Biochemist: How does an antibody grip a surface where exposed aromatic rings lie among both positive and negative charges? That is the problem posed by this site on single-stranded DNA-binding protein from Pseudomonadota.

The target is: MGLNKFLFTGNLTRDAEIASTTGDRARALIRLAVNDVWTDEQGQRHERANFFNITVWGSDAENAAKYLGKGSLIFVEGRLASTEWEKDGEKRYGTDLVATQIQYVDTKKPGSDNA

The starting antibody Fv is: VH: QVQLVQSGAEVKKPGSSVKVSCKASGGSFSNSAIGWVRQAPGQGLEWVGSVIVRYGETNYARKFQGRVTITADKSSNIAYMELTSLRFEDTAVYYCARNKLEEVYGGLYDPGNFFDVWGQGTTVTVSS VL: QSALTQPPSASGSPGQSVTISCTGTYNDIWRYAFVSWYQQHAGKVPKLMIFEVSKRPSGVPDRFSGSKSGNTASLTVSGLQAEDEADYYCSSEDDGPGTWVFGGGTKLTVL

Predicted starting complex, target first:
């Protein structure tokens, strides 16, 4: 048995949206900006954003799509899942980030009329 | 508003290199990604690579990895695409296109997923 | 082969509706959450018609609409007009943020 966990705090870059309804489980996608901050040798502050696509399942997916719009701040805990698929007869490998718990820290309504 | 103007047509021999320029005007170059998309005669659109100007981060299509270099010069508002070891099948019109970065919060910008402004295209012909 | 599959052609008569599909070849639907559509008339540069699946840029007529269901995005052109005759391309994120892929294109003919 091993440890498989990620922990992120970050902001949605898009409204959360239902990605699939195949079968009886909802699936949603969250695109999250997770900010790296550091100070250089001259004391100057720097930032670099990392962008992650996170999969959410079930009722958590339905709730995310209902309540989490662009700019929402969340804390998310989850696990990494290795993935494999074929393209042109060749195997391809990737990593999915699957949420297991989401805290809604500061929500922004999806599809806001602010535009 | 925002305009992208590309350098002129090029005729090149196999094995040589080409460097195409793309000058942006009328908008914030630093808050853009500049993508390069090519179209061989009678064929569809093919993404070559992109540079996120603000962060200097480049991504290249797997097909072009190792032969393409994309750069951006913030001081001149010019992006460049250099393609080396040219082959006959590299004959195409090469477009630059702009993706306006989406501000998320506090000065962080997400690369978008669309090209809203396109350059006029640069014809590169590879012939002996 | 392209990660995004489009029919090579589509046709309709003036006034009709035509739908062009764009199907991912991978069963990972998050890769296609940000589909965009481009129109290209012969000899012209591409023009953005739809972004983020269903949003229209300013100046694009509302008879152009986009949608997504499962692993398939669709562009629908209603009230078909002669000037809609063009090639149409879908595009999406490929290997993650900051990467791109185009579908093979669909030639729309107005009969």
């Amino acid at each position: 048995m091993g440890l498989n966990k990620f922990l992120f705090t970050g902001n949605l870059t898009r409204d959360a949206e239902i990605a699939s309804t195949t079968g009886d489980r909802a699936r949603a996608l969250i695109r999250l900006a997770v900010n790296d901050v550091w100070t250089d040798e001259q004391g100057q502050r720097h930032e670099r954003a990392n962008f992650f696509n996170i999969t959410v399942w079930g009722s958590d997916a339905e709730n995310a799509a209902k309540y989490l719009g662009k700019g929402s701040l969340i804390f998310v805990e989850g696990r990494l899942a290795s993935t494999e698929w074929e393209k042109d007869g060749e195997k391809r490998y990737g990593t999915d980030l699957v949420a297991t718990q989401i805290q809604y820290v500061d929500t922004k309504k999806p599809g806001s009329d602010n535009a | 508003q925002v305009q992208l103007v590309q350098s002129g047509a090029e005729v090149k021999k196999p094995g040589s290199s080409v460097k195409v320029s793309c000058k942006a005007s009328g908008g914030s170059f630093s808050n853009s990604a500049i993508g390069w998309v090519r179209q061989a005669p009678g064929q569809g659109l093919e993404w070559v690579g992109s540079v996120i100007v603000r962060y200097g981060e480049t991504n290249y299509a797997r097909k072009f990895q190792g032969r393409v270099t994309i750069t951006a010069d913030k001081s001149s508002n010019i992006a460049y695409m250099e393609l080396t070891s040219l082959r006959f099948e590299d004959t195409a019109v090469y477009y630059c296109a702009r993706n306006k970065l989406e501000e998320v919060y506090g000065g962080l910008y997400d690369p978008g997923n669309f090209f809203d402004v396109w350059g006029q295209g640069t014809t590169v012909t590879v012939s002996s | 082969q392209s990660a995004l599959t489009q029919p090579p052609s589509a046709s309709g008569s003036p006034g009709q509706s035509v739908t062009i599909s764009c199907t991912g070849t991978y069963n990972d639907i998050w890769r296609y959450a940000f589909v965009s559509w481009y129109q290209q008339h012969a000899g012209k540069v591409p023009k953005l018609m739809i972004f983020e699946v269903s949003k229209r840029p300013s100046g694009v007529p509302d008879r152009f609409s986009g949608s997504k269901s499962g692993n398939t995005a669709s562009l629908t052109v209603s009230g078909l007009q002669a000037e809609d005759e063009a090639d149409y391309y879908c595009s999406s994120e490929d290997d993650g943020p900051g990467t791109w892929v185009f579908g093979g294109g669909t030639k729309l003919t107005v009969l």

Structural biologist: The structures and every shift in binding are predictions, not measurements. Numbering is sequential along each chain. Initially, heavy-chain CDR-H3 reaches target T13, R14, F51 and K70, while light-chain loops meet target R27, R31 and W85.

Biochemist: What does F to Q at light-chain position 34, in CDR-L1, do?

Structural biologist: Computed binding is about level, so phenylalanine stays. Its ring rests against target R14 and R31, whereas glutamine reaches only R14. That suggests the ring's contact with R31 contributes little.

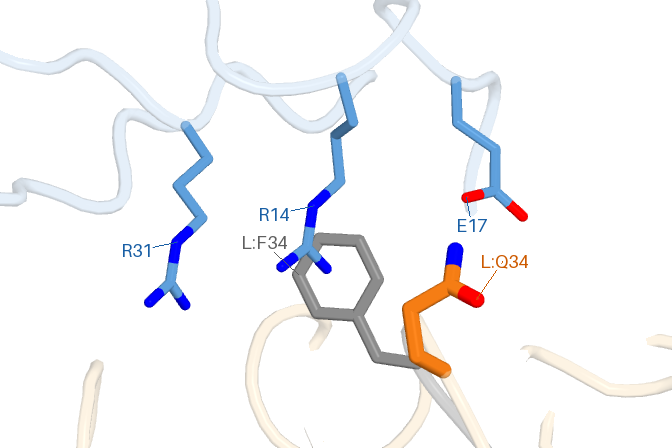
F to Q at light-chain position 34, with the old side chain gray, the new one orange, and target R14, E17 and R31 blue. In every panel, a dashed line is a polar contact in that particular model; the description keeps to bonds found in a majority of the models.

Biochemist: And D to E at heavy-chain position 110, in CDR-H3?

Structural biologist: It ranks about the same and is not kept. Aspartate hydrogen-bonds to target T13, touches F51 and forms salt bridges with R14 and R31. The longer glutamate loses the R14 bridge, but the pose shifts and light-chain E93 picks it up, perhaps compensating.

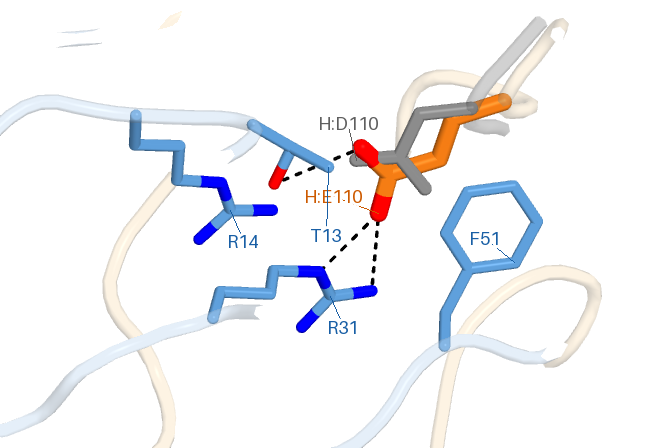
D to E at heavy-chain position 110, with target T13, R14, R31 and F51.

Biochemist: What about P to L at light-chain position 97, in CDR-L3?

Structural biologist: That is a predicted loss, so proline remains. It sits against target R31 and F51, while the leucine variant cannot be placed reliably. Proline's rigid ring may help shape the loop.

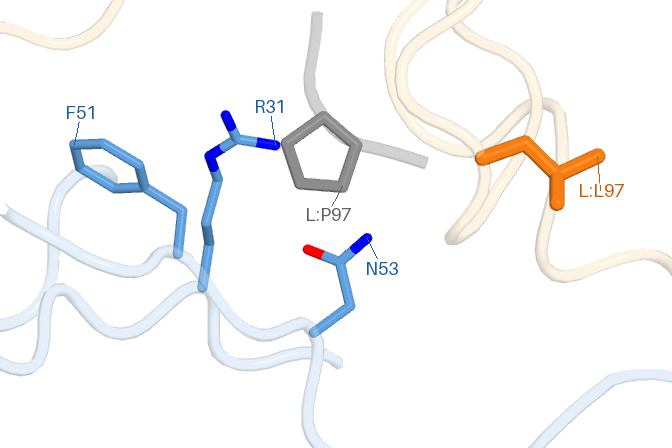
P to L at light-chain position 97, overlaid on the earlier pose, with target R31, F51 and N53.

Biochemist: How does Y to Q at heavy-chain position 55, in CDR-H2, fare?

Structural biologist: The predicted effect is neutral, and tyrosine stays. Neither residue touches the target consistently. The pose moves, exchanging contacts elsewhere: heavy-chain E57 loses its salt bridge to target R48, and light-chain K55 gains one to target D15.

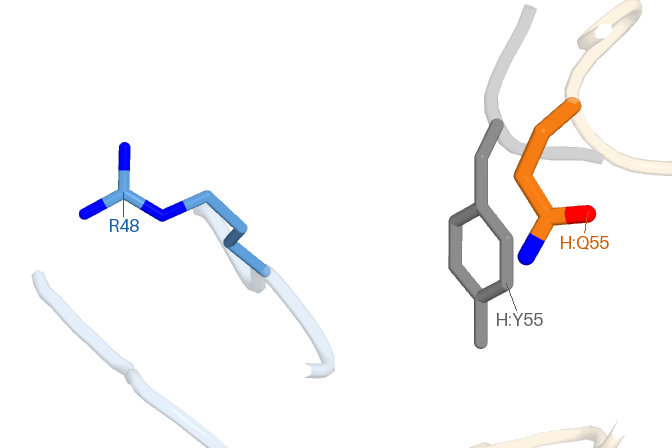
Y to Q at heavy-chain position 55, with target R48.

Biochemist: What happens with E to R at light-chain position 93, in CDR-L3?

Structural biologist: Computed binding goes up sharply, making this the best design so far. The local contacts don't explain it: glutamate pairs with target R31 and hydrogen-bonds to N53, whereas arginine puts a like charge near R31. The benefit may come from a shifted pose, in which heavy-chain E103 bonds to target K70, light-chain S2 bonds to target D88, and light-chain T25 meets target W85.

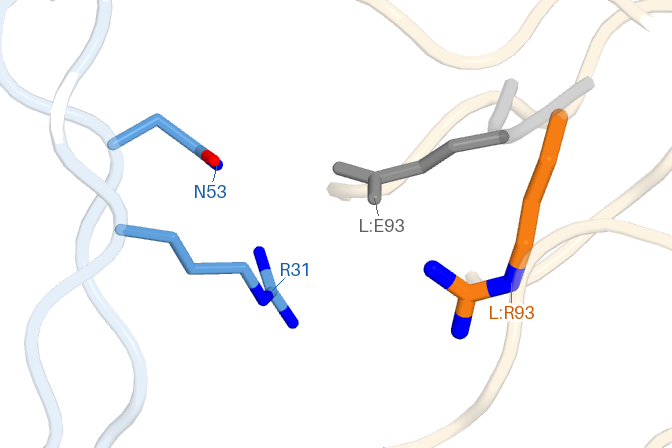
E to R at light-chain position 93, with target R31 and N53.

Biochemist: This round combines Y to E at heavy-chain position 105, in CDR-H3, with R to L at light-chain position 31 and Y to M at light-chain position 32, in CDR-L1. What follows?

Structural biologist: It ranks far worse, and all three are dropped. Beforehand, heavy-chain Y105 lies against target N11 and light-chain Y32 against target N53. Light-chain R31 forms a salt bridge with target D96 and bonds to the backbone of target T95, which a leucine side chain cannot do. The variant has no dependable pose, and no single mutation can be blamed.

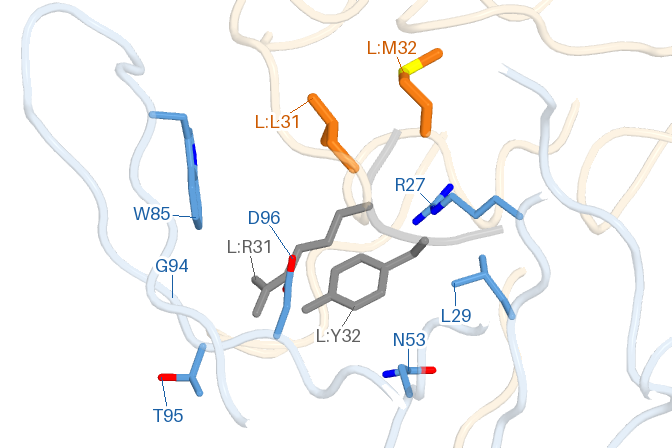
R to L and Y to M at light-chain positions 31 and 32, overlaid on the earlier pose, with target residues including N53, T95 and D96.

Biochemist: What about L to V at heavy-chain position 108, in CDR-H3, with W to Y at light-chain position 30, in CDR-L1?

Structural biologist: The pair brings a predicted gain and is carried forward. Leucine touches target N35 and A49; the shorter valine meets F51 instead, a suitable hydrophobic partner. Tyrosine preserves tryptophan's packing and backbone hydrogen bond with target R27 and adds contact with T21. Either mutation, or both, could be responsible.

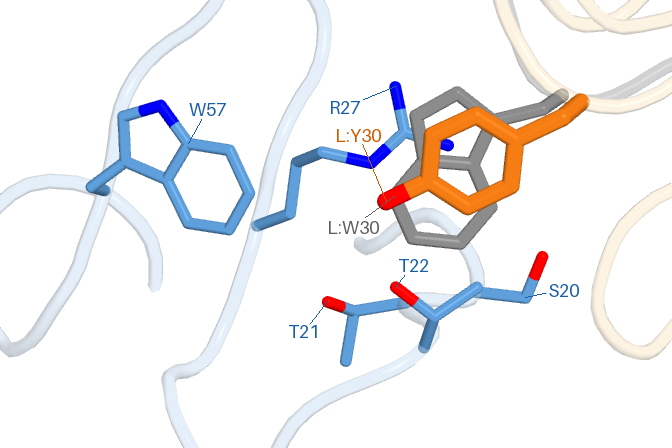
W to Y at light-chain position 30, with target residues including T21, R27 and W57.

Biochemist: And D to G at light-chain position 95, in CDR-L3?

Structural biologist: Computed binding goes down steeply, so aspartate stays. It has no persistent target contact at this stage, and the variant's placement is uncertain, so contacts offer no explanation. Glycine might make the loop too flexible.

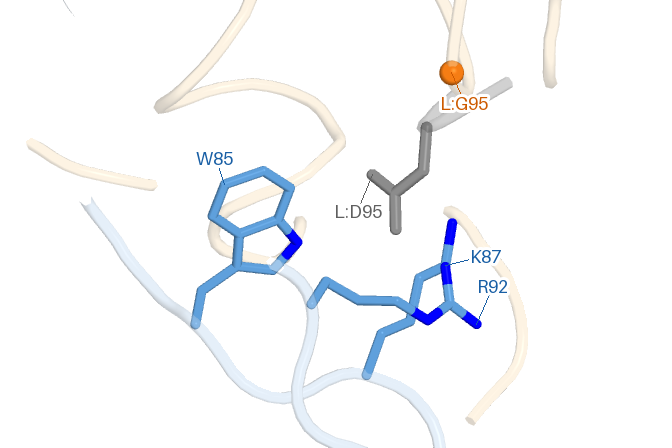
D to G at light-chain position 95, overlaid on the earlier pose, with target W85, K87 and R92.

Biochemist: Suppose CDR-H3 takes P to D at heavy-chain position 111 and F to Y at heavy-chain position 114, alongside R to E at light-chain position 93?

Structural biologist: The predicted effect is strongly negative, and the set is discarded. Aspartate keeps proline's backbone hydrogen bond to target R14 and adds a salt bridge with R31. Neither ring at 114 engages the target. Light-chain R93 has no regular partner by now, and glutamate only grazes target N53. Undoing the earlier gain at 93 is a plausible cause, though not isolated here.

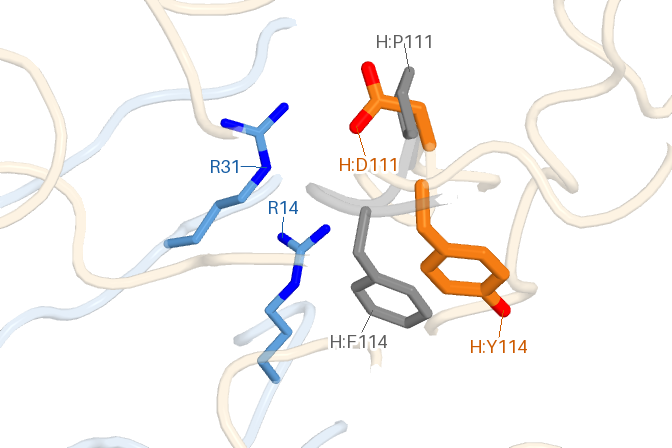
P to D and F to Y at heavy-chain positions 111 and 114, with target R14 and R31.

Biochemist: What does F to Y at heavy-chain position 114 do alone?

Structural biologist: Computed binding hardly changes, and the mutation is left out. Again neither ring makes lasting target contact, so the added hydroxyl alone is unlikely to explain the previous round.

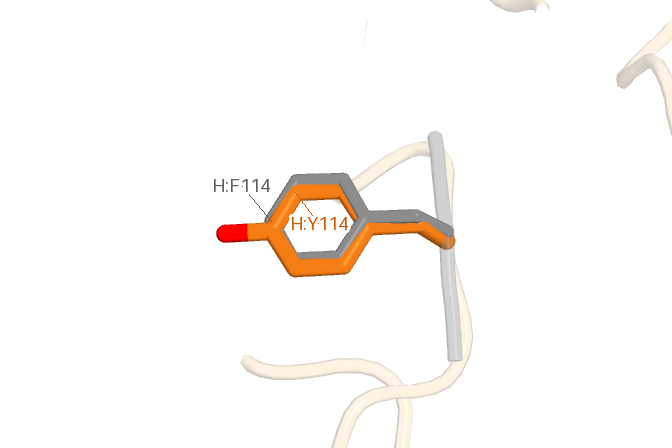
F to Y at heavy-chain position 114, with no target residue near enough to draw.

Biochemist: How about P to D at heavy-chain position 111, F to T at light-chain position 34, and S to N at light-chain position 54, in CDR-L2?

Structural biologist: That ranks better and becomes the best design so far. Position 111 retains its backbone bond to target R14, threonine gives up phenylalanine's faint touch on target N53, and position 54 has no consistent partner either way. Elsewhere, light-chain S2 and Y30 gain hydrogen bonds to target D88 and R27, respectively. The benefit may be indirect, and the credit belongs to the group.

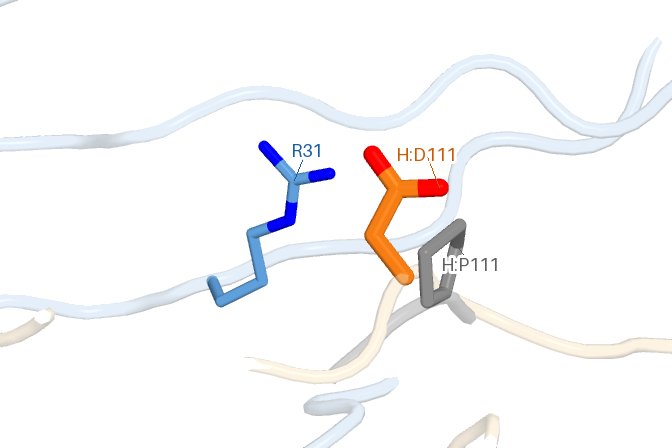
P to D at heavy-chain position 111, with target R31.

Biochemist: What comes of Y to R at light-chain position 26, in CDR-L1?

Structural biologist: A large predicted loss, so tyrosine is retained. It lies against target T83 and W85 and hydrogen-bonds to D96. Arginine holds none of these contacts, and neighbouring light-chain T25 loses target W85 and K87. This patch seems to suit a ring with a polar tip.

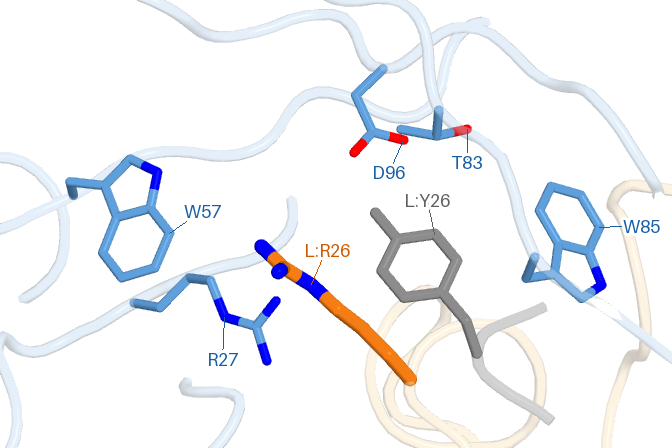
Y to R at light-chain position 26, with target residues including T83, W85 and D96.

Biochemist: And E to P at heavy-chain position 103 and N to S at heavy-chain position 113, both in CDR-H3, with Y to A at light-chain position 30?

Structural biologist: Together they rank far worse, and none is kept. The backbone bonds from position 103 to target K70 and from position 30 to target R27 survive. Serine loses only a marginal contact with target R14, but alanine loses tyrosine's packing and additional hydrogen bond with R27. The missing ring is my suspect, although either heavy-chain mutation could disturb its loop.

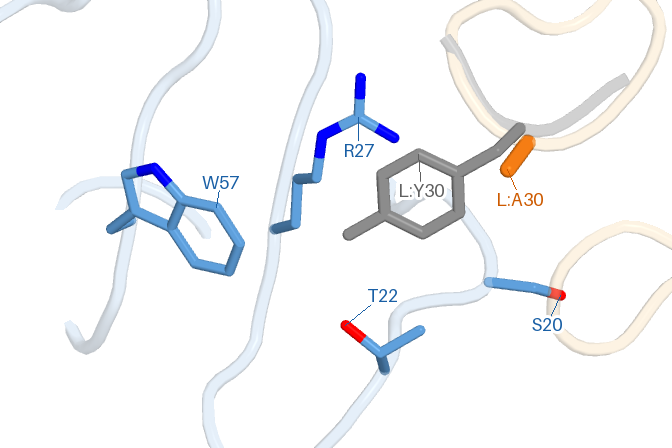
Y to A at light-chain position 30, with target S20, T22, R27 and W57.

Biochemist: What does D to Q at light-chain position 95 do?

Structural biologist: Computed binding goes down, so aspartate stays. In the best design so far, it packs against and hydrogen-bonds to target W85 and forms a salt bridge with R92. Neutral glutamine contacts target R31 and N53 instead. Since glycine also ranks worse, a short acidic side chain appears to suit this position.

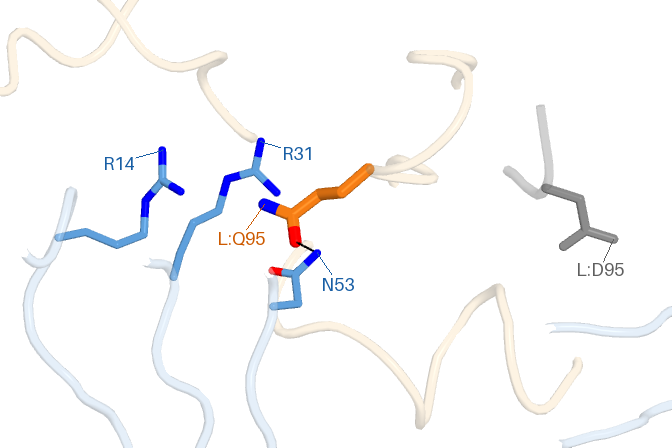
D to Q at light-chain position 95, with the old binder overlaid on the new pose beside target R14, R31 and N53.

Biochemist: Which design is best overall?

Structural biologist: The one carrying heavy-chain V108 and D111 with light-chain Y30, T34, N54 and R93. Its computed binding is far better than the starting design's, and its interface is predicted with confidence.

Its sequence is: VH: QVQLVQSGAEVKKPGSSVKVSCKASGGSFSNSAIGWVRQAPGQGLEWVGSVIVRYGETNYARKFQGRVTITADKSSNIAYMELTSLRFEDTAVYYCARNKLEEVYGGVYDDGNFFDVWGQGTTVTVSS VL: QSALTQPPSASGSPGQSVTISCTGTYNDIYRYATVSWYQQHAGKVPKLMIFEVNKRPSGVPDRFSGSKSGNTASLTVSGLQAEDEADYYCSSRDDGPGTWVFGGGTKLTVL

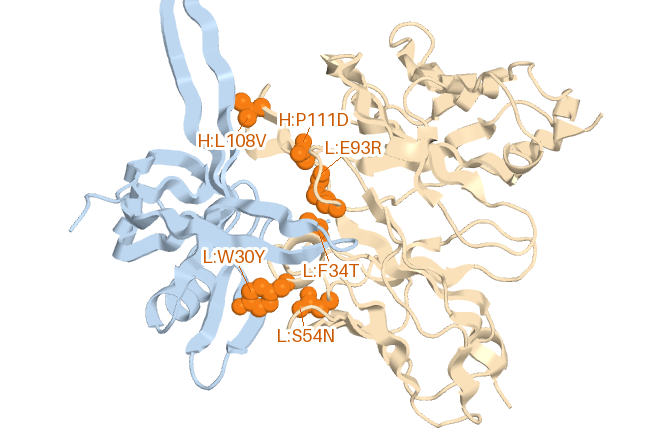
The final complex, with the target pale blue, the binder pale orange, and side chains that differ from the start as orange spheres.

Biochemist: So what does this target want from a binder?

Structural biologist: On the light chain, the predictions favor tyrosine at 26 against target W85 and D96, aspartate at 95 beside target W85 and R92, and probably an aromatic ring at 30 against target R27. They strongly prefer arginine to glutamate at 93, apparently through the overall pose.

On the heavy chain, they accept either acid at 110, facing target T13 and R31, and place a small hydrophobic residue at 108 against target F51. Support for that valine, as for heavy-chain Y105 and light-chain R31 and Y32, comes only from combined mutations.

On the light chain, they argue against arginine at 26, glycine or glutamine at 95, and leucine in place of proline at 97. Broadly, they favor keeping aromatic packing with complementary charges alongside it.